The binder, a nanobody, covers a largely nonpolar surface of a bacterial acyltransferase, made of short strands, neighboring loops and the end of the chain. Every structure and every statement about binding here comes from computation, not measurement.

Target: MKCATGGGRRAGKDVYKTIHIKEKCWIGAEVLILPGVTIGKGCVVAAGAIVTTDVEENTMVAGVPARIIKRLPVL

Starting binder: QVKLQQSGGGLVQPGGSLRLSCAASESVSGFYEMGWYRQAPGNQRELVATIDILGNIEYADSVKGRFTISRDNAKNTVYLQMNNLEPGDTAVYYCNLRVYGLYGRVYDYWGQGTQVTVSS

This is the structural model for those sequences.
């Protein structure tokens, strides 16, 4: 009996989502960022925020789930 | 508890200059901004200028080009340089510290206010 197939892979590949944090961001302590989220350039993520969706550049977010607190000057 | 010590203010003739200072009694953790608001008799309190820990600055339109906010990180102090003062700048000026805490909480601390009077 020769070796089995290479491990009964599911029909498809695993899907991995990355986190992208662009330049000039300020990320507070105890922040949690979900897979697949992009945080745009020049953002502020306040401490304890849970970021569940993308954050547009030059934006401050806070809270659980994170919401826009204010827009920031363009860098 | 953070305390804000204001200094500066007083009486000045039109066209004159004043410099306001506001020192926080201790370092603040997290993201915050400091600045000034003012309130003249018969008016609501209005924003004058703010600066955050990243150096982002906002000015009221009425003071742009005449007022400059700056920060001395070593002293936990912000300054408002007020040039070319006009009678319309007469108000009580309040230092503000706004701290963005955990879970979206916002904490505002205020100084006791200082009178600025521009006498024609």
């Amino acid at each position: 009996m020769k070796c089995a197939t290479g491990g009964g892979r599911r029909a498809g590949k695993d899907v991995y989502k990355t986190i992208h944090i662009k330049e000039k961001c300020w990320i507070g302590a105890e922040v949690l960022i979900l897979p697949g989220v992009t945080i745009g350039k020049g953002c502020v993520v306040a401490a304890g925020a849970i970021v569940t969706t993308d954050v547009e550049e030059n934006t401050m977010v806070a809270g659980v789930p994170a919401r826009i607190i204010k827009r920031l000057p363009v860098l | 508890q953070v305390k804000l010590q204001q200094s500066g203010g007083g009486l000045v003739q039109p066209g004159g200059s004043l410099r306001l200072s506001c020192a926080a009694s201790e370092s603040v953790s997290g993201f915050y901004e400091m600045g000034w608001y003012r309130q003249a008799p018969g008016n609501q309190r209005e924003l004058v200028a703010t600066i955050d820990i990243l150096g982002n600055i906002e000015y009221a339109d009425s003071v742009k080009g005449r007022f400059t906010i700056s920060r001395d990180n070593a002293k936990n102090t912000v300054y408002l340089q007020m040039n070319n003062l006009e009678p319309g700048d007469t108000a009580v000026y309040y230092c503000n510290l706004r701290v963005y805490g955990l879970y979206g909480r916002v904490y505002d601390y205020w100084g006791q206010g200082t009178q600025v009077t521009v006498s024609s």

Numbering runs sequentially along each chain, without an antibody scheme. Each variant carries swaps in the binder and is compared with the parent, the best design so far.

## Variant 1

We begin with I57P + L102Q. Ile57 in CDR2 grazes the target's Pro73, and Leu102 in CDR3 rests against its Ala47. Engineered into the parent, the pair is predicted to loosen binding. No reliable pose emerges. Proline may strain the backbone, or glutamine may cover alanine less well.

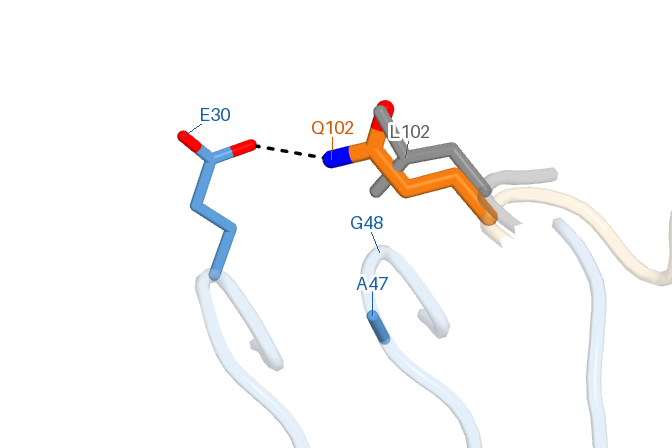
L102Q near the target's Glu30, Ala47 and Gly48, with the old side chain gray, the new one orange and target residues blue. These views use one predicted model apiece and draw its polar contacts as dashes; the text goes by what most predictions agree on, which may be fewer bonds.

## Variant 2

Consider I53A + G101K. Ile53 leans on the target's Trp26, while Gly101 brushes its Ala47. Predicted affinity is lowered, and the binder's placement is uncertain. Alanine offers the indole less surface and lysine adds bulk and charge; either could be responsible.

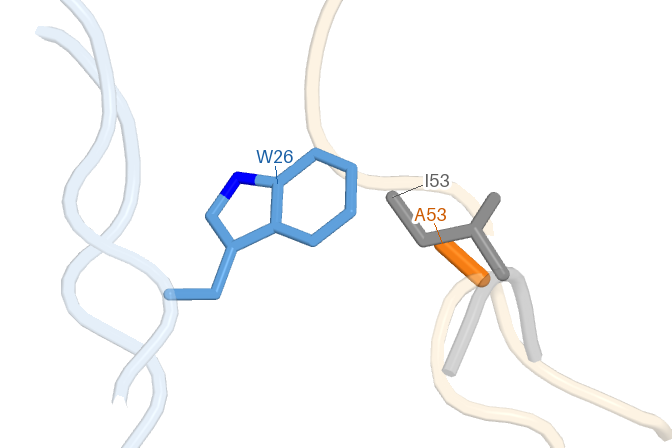
I53A beside the target's Trp26.

## Variant 3

Now take E33W + G104R. Glu33 in CDR1 forms a salt bridge with the target's Lys70, and Gly104 skims its Ala62 and Gly63. The predicted call is reduced binding, with no trustworthy pose. Tryptophan cannot keep the charge pair, and arginine may be too large.

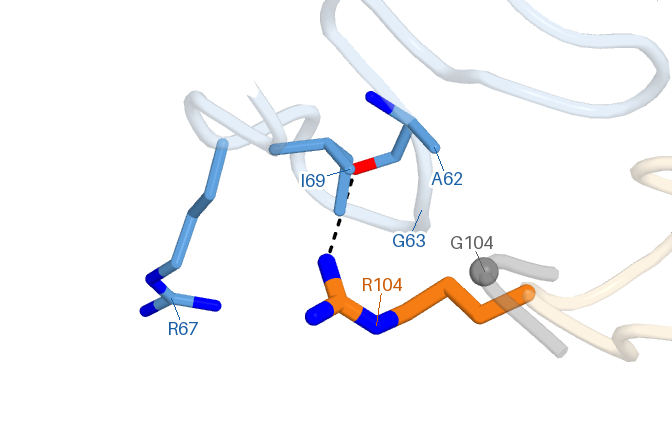
G104R near the target's Ala62, Gly63, Arg67 and Ile69.

## Variant 4

I57V + G101Q alters residues that only graze the target, at Pro73 and Ala47 respectively. These swaps are predicted to loosen binding, and the pose is unresolved. Such faint contacts explain little, though CDR3 may need glycine's flexibility.

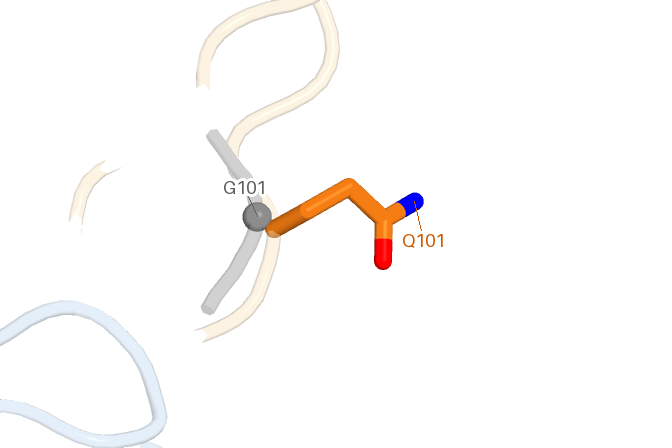
G101Q, with no target residue close enough to draw.

## Variant 5

Consider F31Y + G104S. Phe31 sits among the target's Trp26, Val44 and Met60; Gly104 lies lightly against its Ala62 and Gly63. Computed affinity falls, and no dependable complex results. Each swap brings a hydroxyl to a nonpolar surface, where shedding water can be costly.

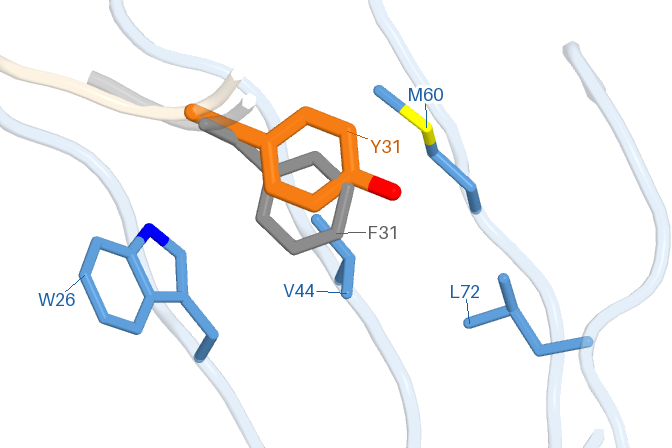
F31Y among the target's Trp26, Val44, Met60 and Leu72.

## Variant 6

Next is G30A + Y100E. Gly30 brushes the target's Trp26, and Tyr100 covers its Met60 and Ile69. The prediction is reduced binding, without a settled pose. A carboxylate seems a poor substitute for a ring against these greasy side chains, although the swaps are not separated.

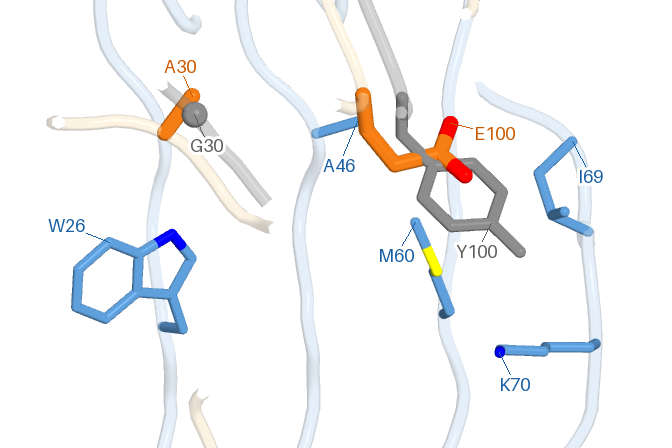
Y100E and G30A near the target's Trp26, Met60, Ile69 and Lys70.

## Variant 7

F31Y now comes alone, at the ring contacting the target's Trp26, Val44 and Met60. It is predicted to leave binding about the same. Tyrosine keeps those contacts, so its hydroxyl seems tolerated, and the loss in variant 5 probably involves G104S. The parent retains Phe31.

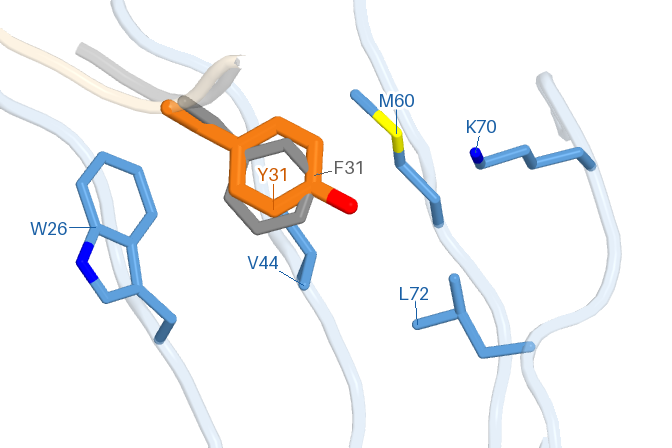
F31Y beside the target's Trp26, Val44 and Met60.

## Variant 8

Consider I53P + N56R, both in CDR2. Ile53 rests on the target's Trp26, and Asn56 on its Pro73. Predicted affinity is raised greatly, and this becomes the parent.

Pro53 keeps the tryptophan contact. Arg56 hydrogen-bonds to the backbone of the target's Gly42 and Pro73 and lies along its Leu72, Pro73 and Leu75. The binder's Leu54 also gains contact with the target's Leu75, and Tyr103 with the target's Val64. Arginine plausibly fits because its long stem covers nonpolar residues while its tip reaches backbone carbonyls, but proline may contribute too.

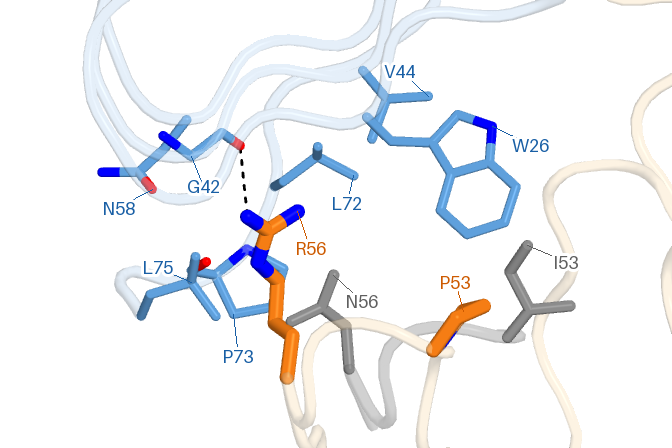
N56R and I53P with the target's Trp26, Gly42, Leu72, Pro73 and Leu75.

## Variant 9

Take Y100R + G104F. In this parent, Tyr100 contacts the target's Met60 and hydrogen-bonds to its Lys70, while Gly104 skims its Ala46 and Ala62. The predicted call is sharply reduced binding, with no credible pose. Arginine may repel the lysine, and phenylalanine may lack room.

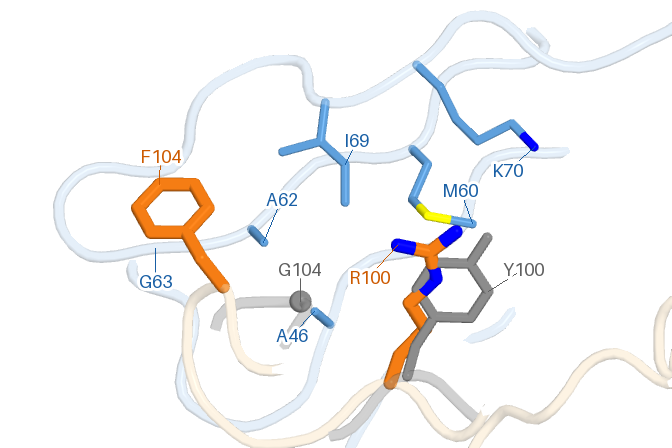
G104F and Y100R near the target's Ala46, Met60, Ala62 and Lys70.

## Variant 10

G30L replaces a CDR1 glycine that just reaches the target's Trp26. The swap is predicted to tighten binding and is carried forward. Leu30 only grazes the target's Trp26 and Ala47, so contacts hardly explain the gain; leucine may steady the loop.

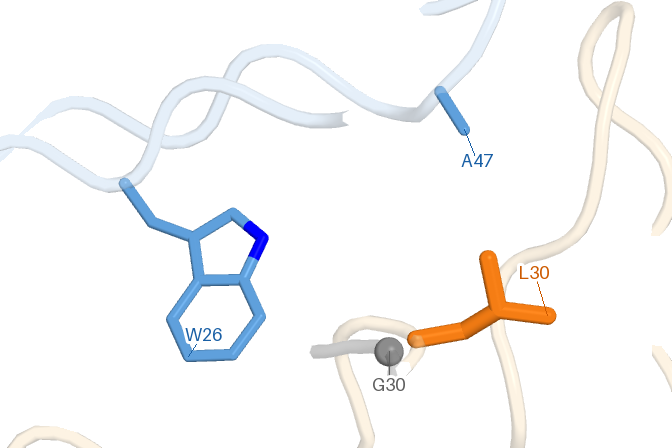
G30L near the target's Trp26 and Ala47.

## Variant 11

Consider Y100M + G101I. Tyr100 lies against the target's Met60, and Gly101 brushes its Ala46 and Ala47. Modelled affinity is lowered greatly, and the binder cannot be placed reliably. Losing the ring may matter, as may putting a branched side chain in place of glycine.

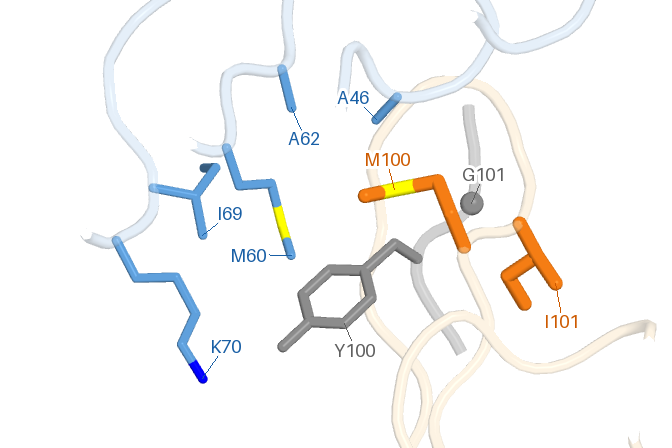
Y100M and G101I laid onto the earlier design's pose, near the target's Ala46, Met60 and Ala62.

## Variant 12

Now examine L102Y + G104A. Leu102 contacts the target's Ala47, and Gly104 skims its Ala62 and Gly63. The prediction is enhanced binding, and both swaps enter the parent.

Tyr102 spreads over the target's Glu30, Ala47 and Gly48 and hydrogen-bonds to that glutamate. Ala104 settles against the target's Ala62, although the binder's Tyr103 loses a backbone hydrogen bond with the target's Ala47. A flat ring and a methyl group both seem suited to this surface of mostly small residues.

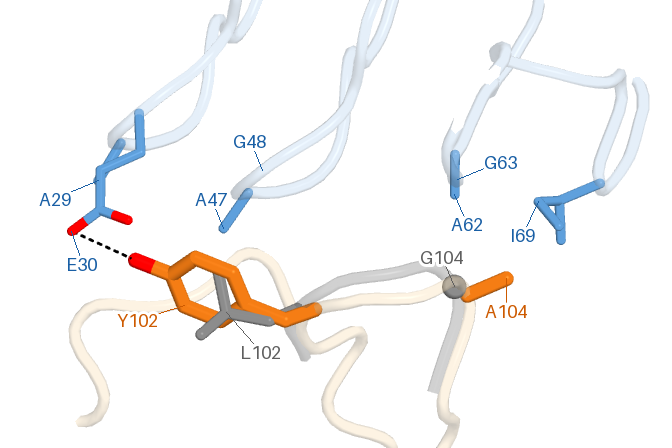
L102Y and G104A with the target's Glu30, Ala47, Gly48 and Ala62.

## Variant 13

R56N + Y102L restores two starting residues. Arg56 bonds to the target's Gly42 and Pro73 backbone, and Tyr102 to its Glu30. Together the swaps are predicted to loosen binding greatly. Asn56 meets only the target's Pro73 and Leu75, and Leu102 only its Ala47. The binder's Leu54 and Glu58 also lose their contacts with the target's Leu75 and Pro73, respectively. The vanished hydrogen bonds are a likely cause.

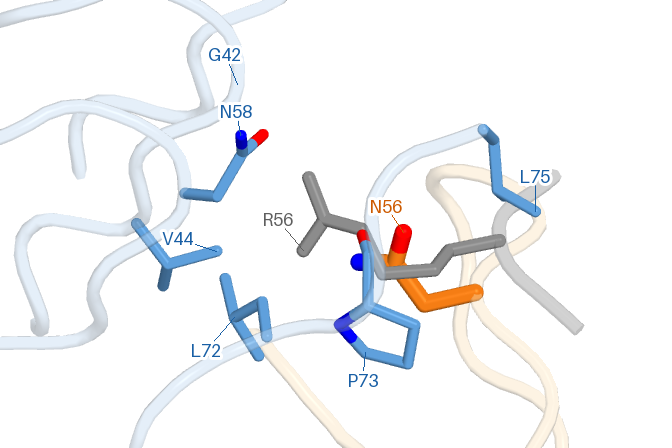
R56N near the target's Gly42, Leu72, Pro73 and Leu75.

## Variant 14

Consider R56N alone, replacing the arginine that spans the target's Gly42, Leu72, Pro73 and Leu75. Predicted affinity is lowered. Asn56 keeps only the target's Pro73, and the binder's Leu54 and Glu58 contacts disappear again, though Tyr100 gains the target's Ile69. Asparagine appears too short. This isolates a benefit from Arg56, and the steeper fall in variant 13 suggests that Tyr102 helps too.

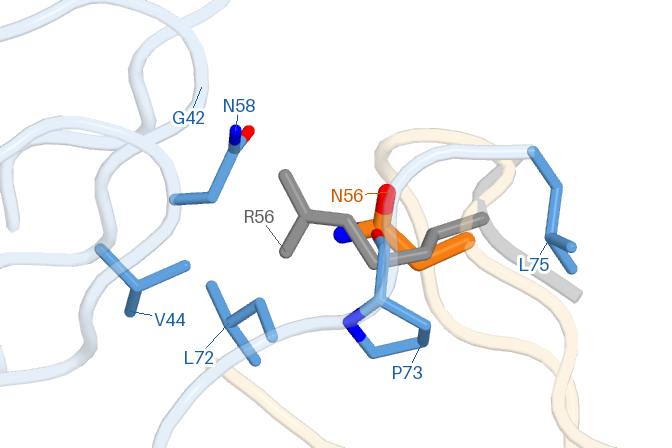
R56N beside the target's Gly42, Pro73 and Leu75.

## Variant 15

Take S29I, at a CDR1 serine that brushes the target's Trp26. The predicted call is sharply reduced binding, and the pose becomes uncertain. That faint contact does not explain the loss; a bulky side chain may disturb the loop.

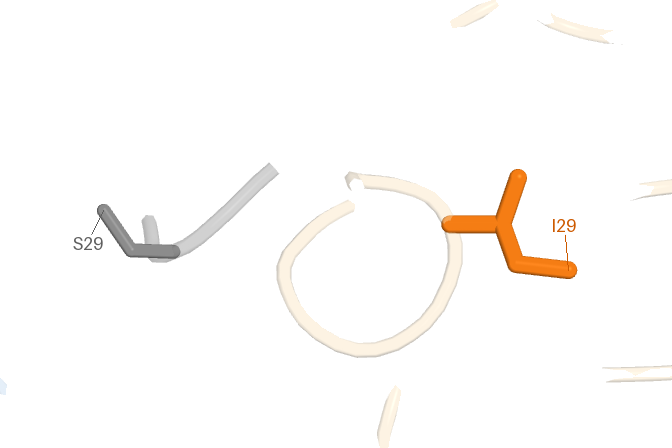
S29I laid onto the earlier design's pose, with no target residue close enough to draw.

## Variant 16

R56Y puts a ring where arginine bonds to the target's Gly42 and Pro73 backbone. It is predicted to loosen binding greatly. Tyr56 contacts the target's Pro73 and Leu75 without those bonds, and the binder's Leu54 and Glu58 contacts go too. Size alone apparently cannot replace arginine's flexible reach and hydrogen-bond donors.

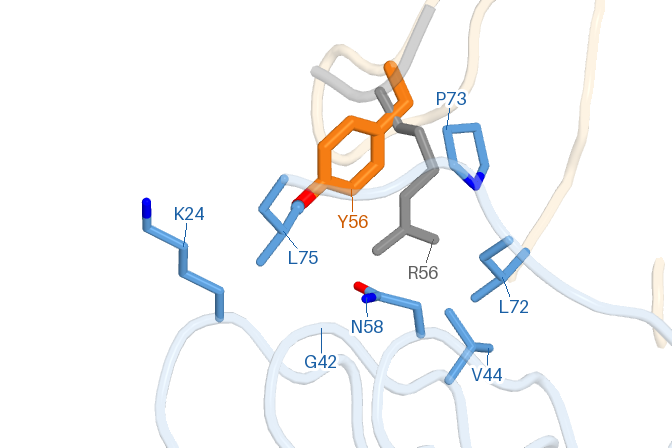
R56Y near the target's Lys24, Gly42, Pro73 and Leu75.

## Variant 17

Consider R56V + Y100W. Arg56 links the target's Gly42 and Pro73, and Tyr100 rests on its Met60. Computed affinity is lowered greatly. Trp100 keeps the methionine contact. Val56 touches the target's Pro73 and Leu75 but cannot donate side-chain hydrogen bonds, and the binder's Leu54 leaves that Leu75. Losing arginine is the likelier cause, though tryptophan is untested alone.

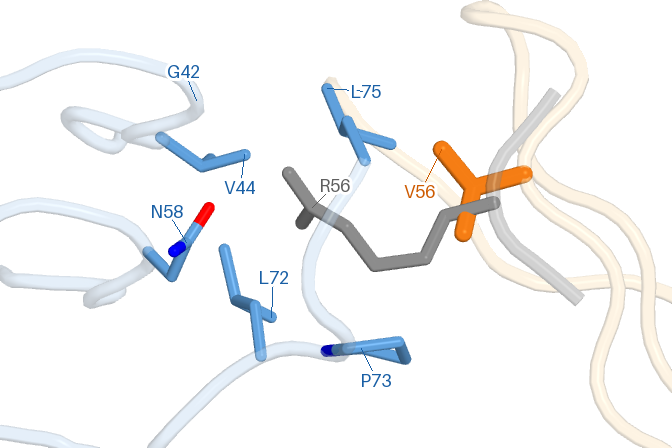
R56V near the target's Gly42, Leu72, Pro73 and Leu75.

## Variant 18

Now take S29F + R56S. Ser29 grazes the target's Trp26, while Arg56 bonds to its Gly42 and Pro73 backbone. The prediction is sharply reduced binding. Phe29 still only grazes the tryptophan, and Ser56 scarcely reaches the target's Pro73 and Leu75, although the binder's Tyr100 gains the target's Ile69. Serine seems too short, and bulk at 29 may add to the loss.

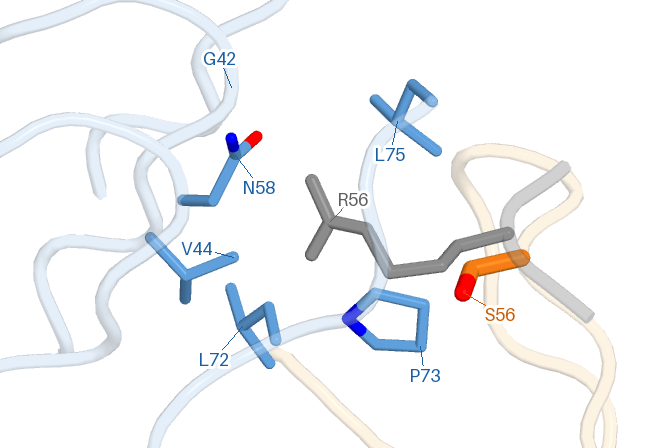
R56S near the target's Gly42, Pro73 and Leu75.

## What this target wants

The best design is variant 12, carrying G30L + I53P + N56R + L102Y + G104A. Its modelled interface is confident, and its predicted binding is far better than at the start.

Final binder: QVKLQQSGGGLVQPGGSLRLSCAASESVSLFYEMGWYRQAPGNQRELVATIDPLGRIEYADSVKGRFTISRDNAKNTVYLQMNNLEPGDTAVYYCNLRVYGYYARVYDYWGQGTQVTVSS

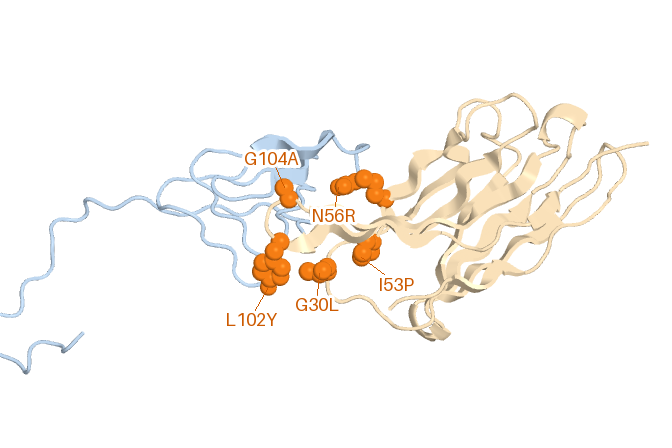
The final complex, with the target pale blue, the binder pale orange and side chains that differ from the start as orange spheres.

The predictions favor nonpolar cover over the target's Trp26, Val44 and Met60. Phenylalanine or tyrosine at binder position 31 lies among all three, Pro53 and Leu54 meet the tryptophan, and Tyr100 meets the methionine. Leucine at 30 helps for less clear reasons.

Around that patch, they favor specific polar partners. Arg56 has the firmest support, reaching the target's Gly42 and Pro73 backbone while covering its Leu72 and Leu75. Tyr102 pairs with the target's Glu30, and Glu33 with its Lys70. A small alanine at 104 fits against the target's Ala62.

The predictions disfavor shorter or aromatic replacements for Arg56, and isoleucine at 29. More tentatively, since the evidence comes from paired swaps, they argue against replacing Gly101, putting a charge at 100, removing Glu33, or placing anything bulky or polar at 104.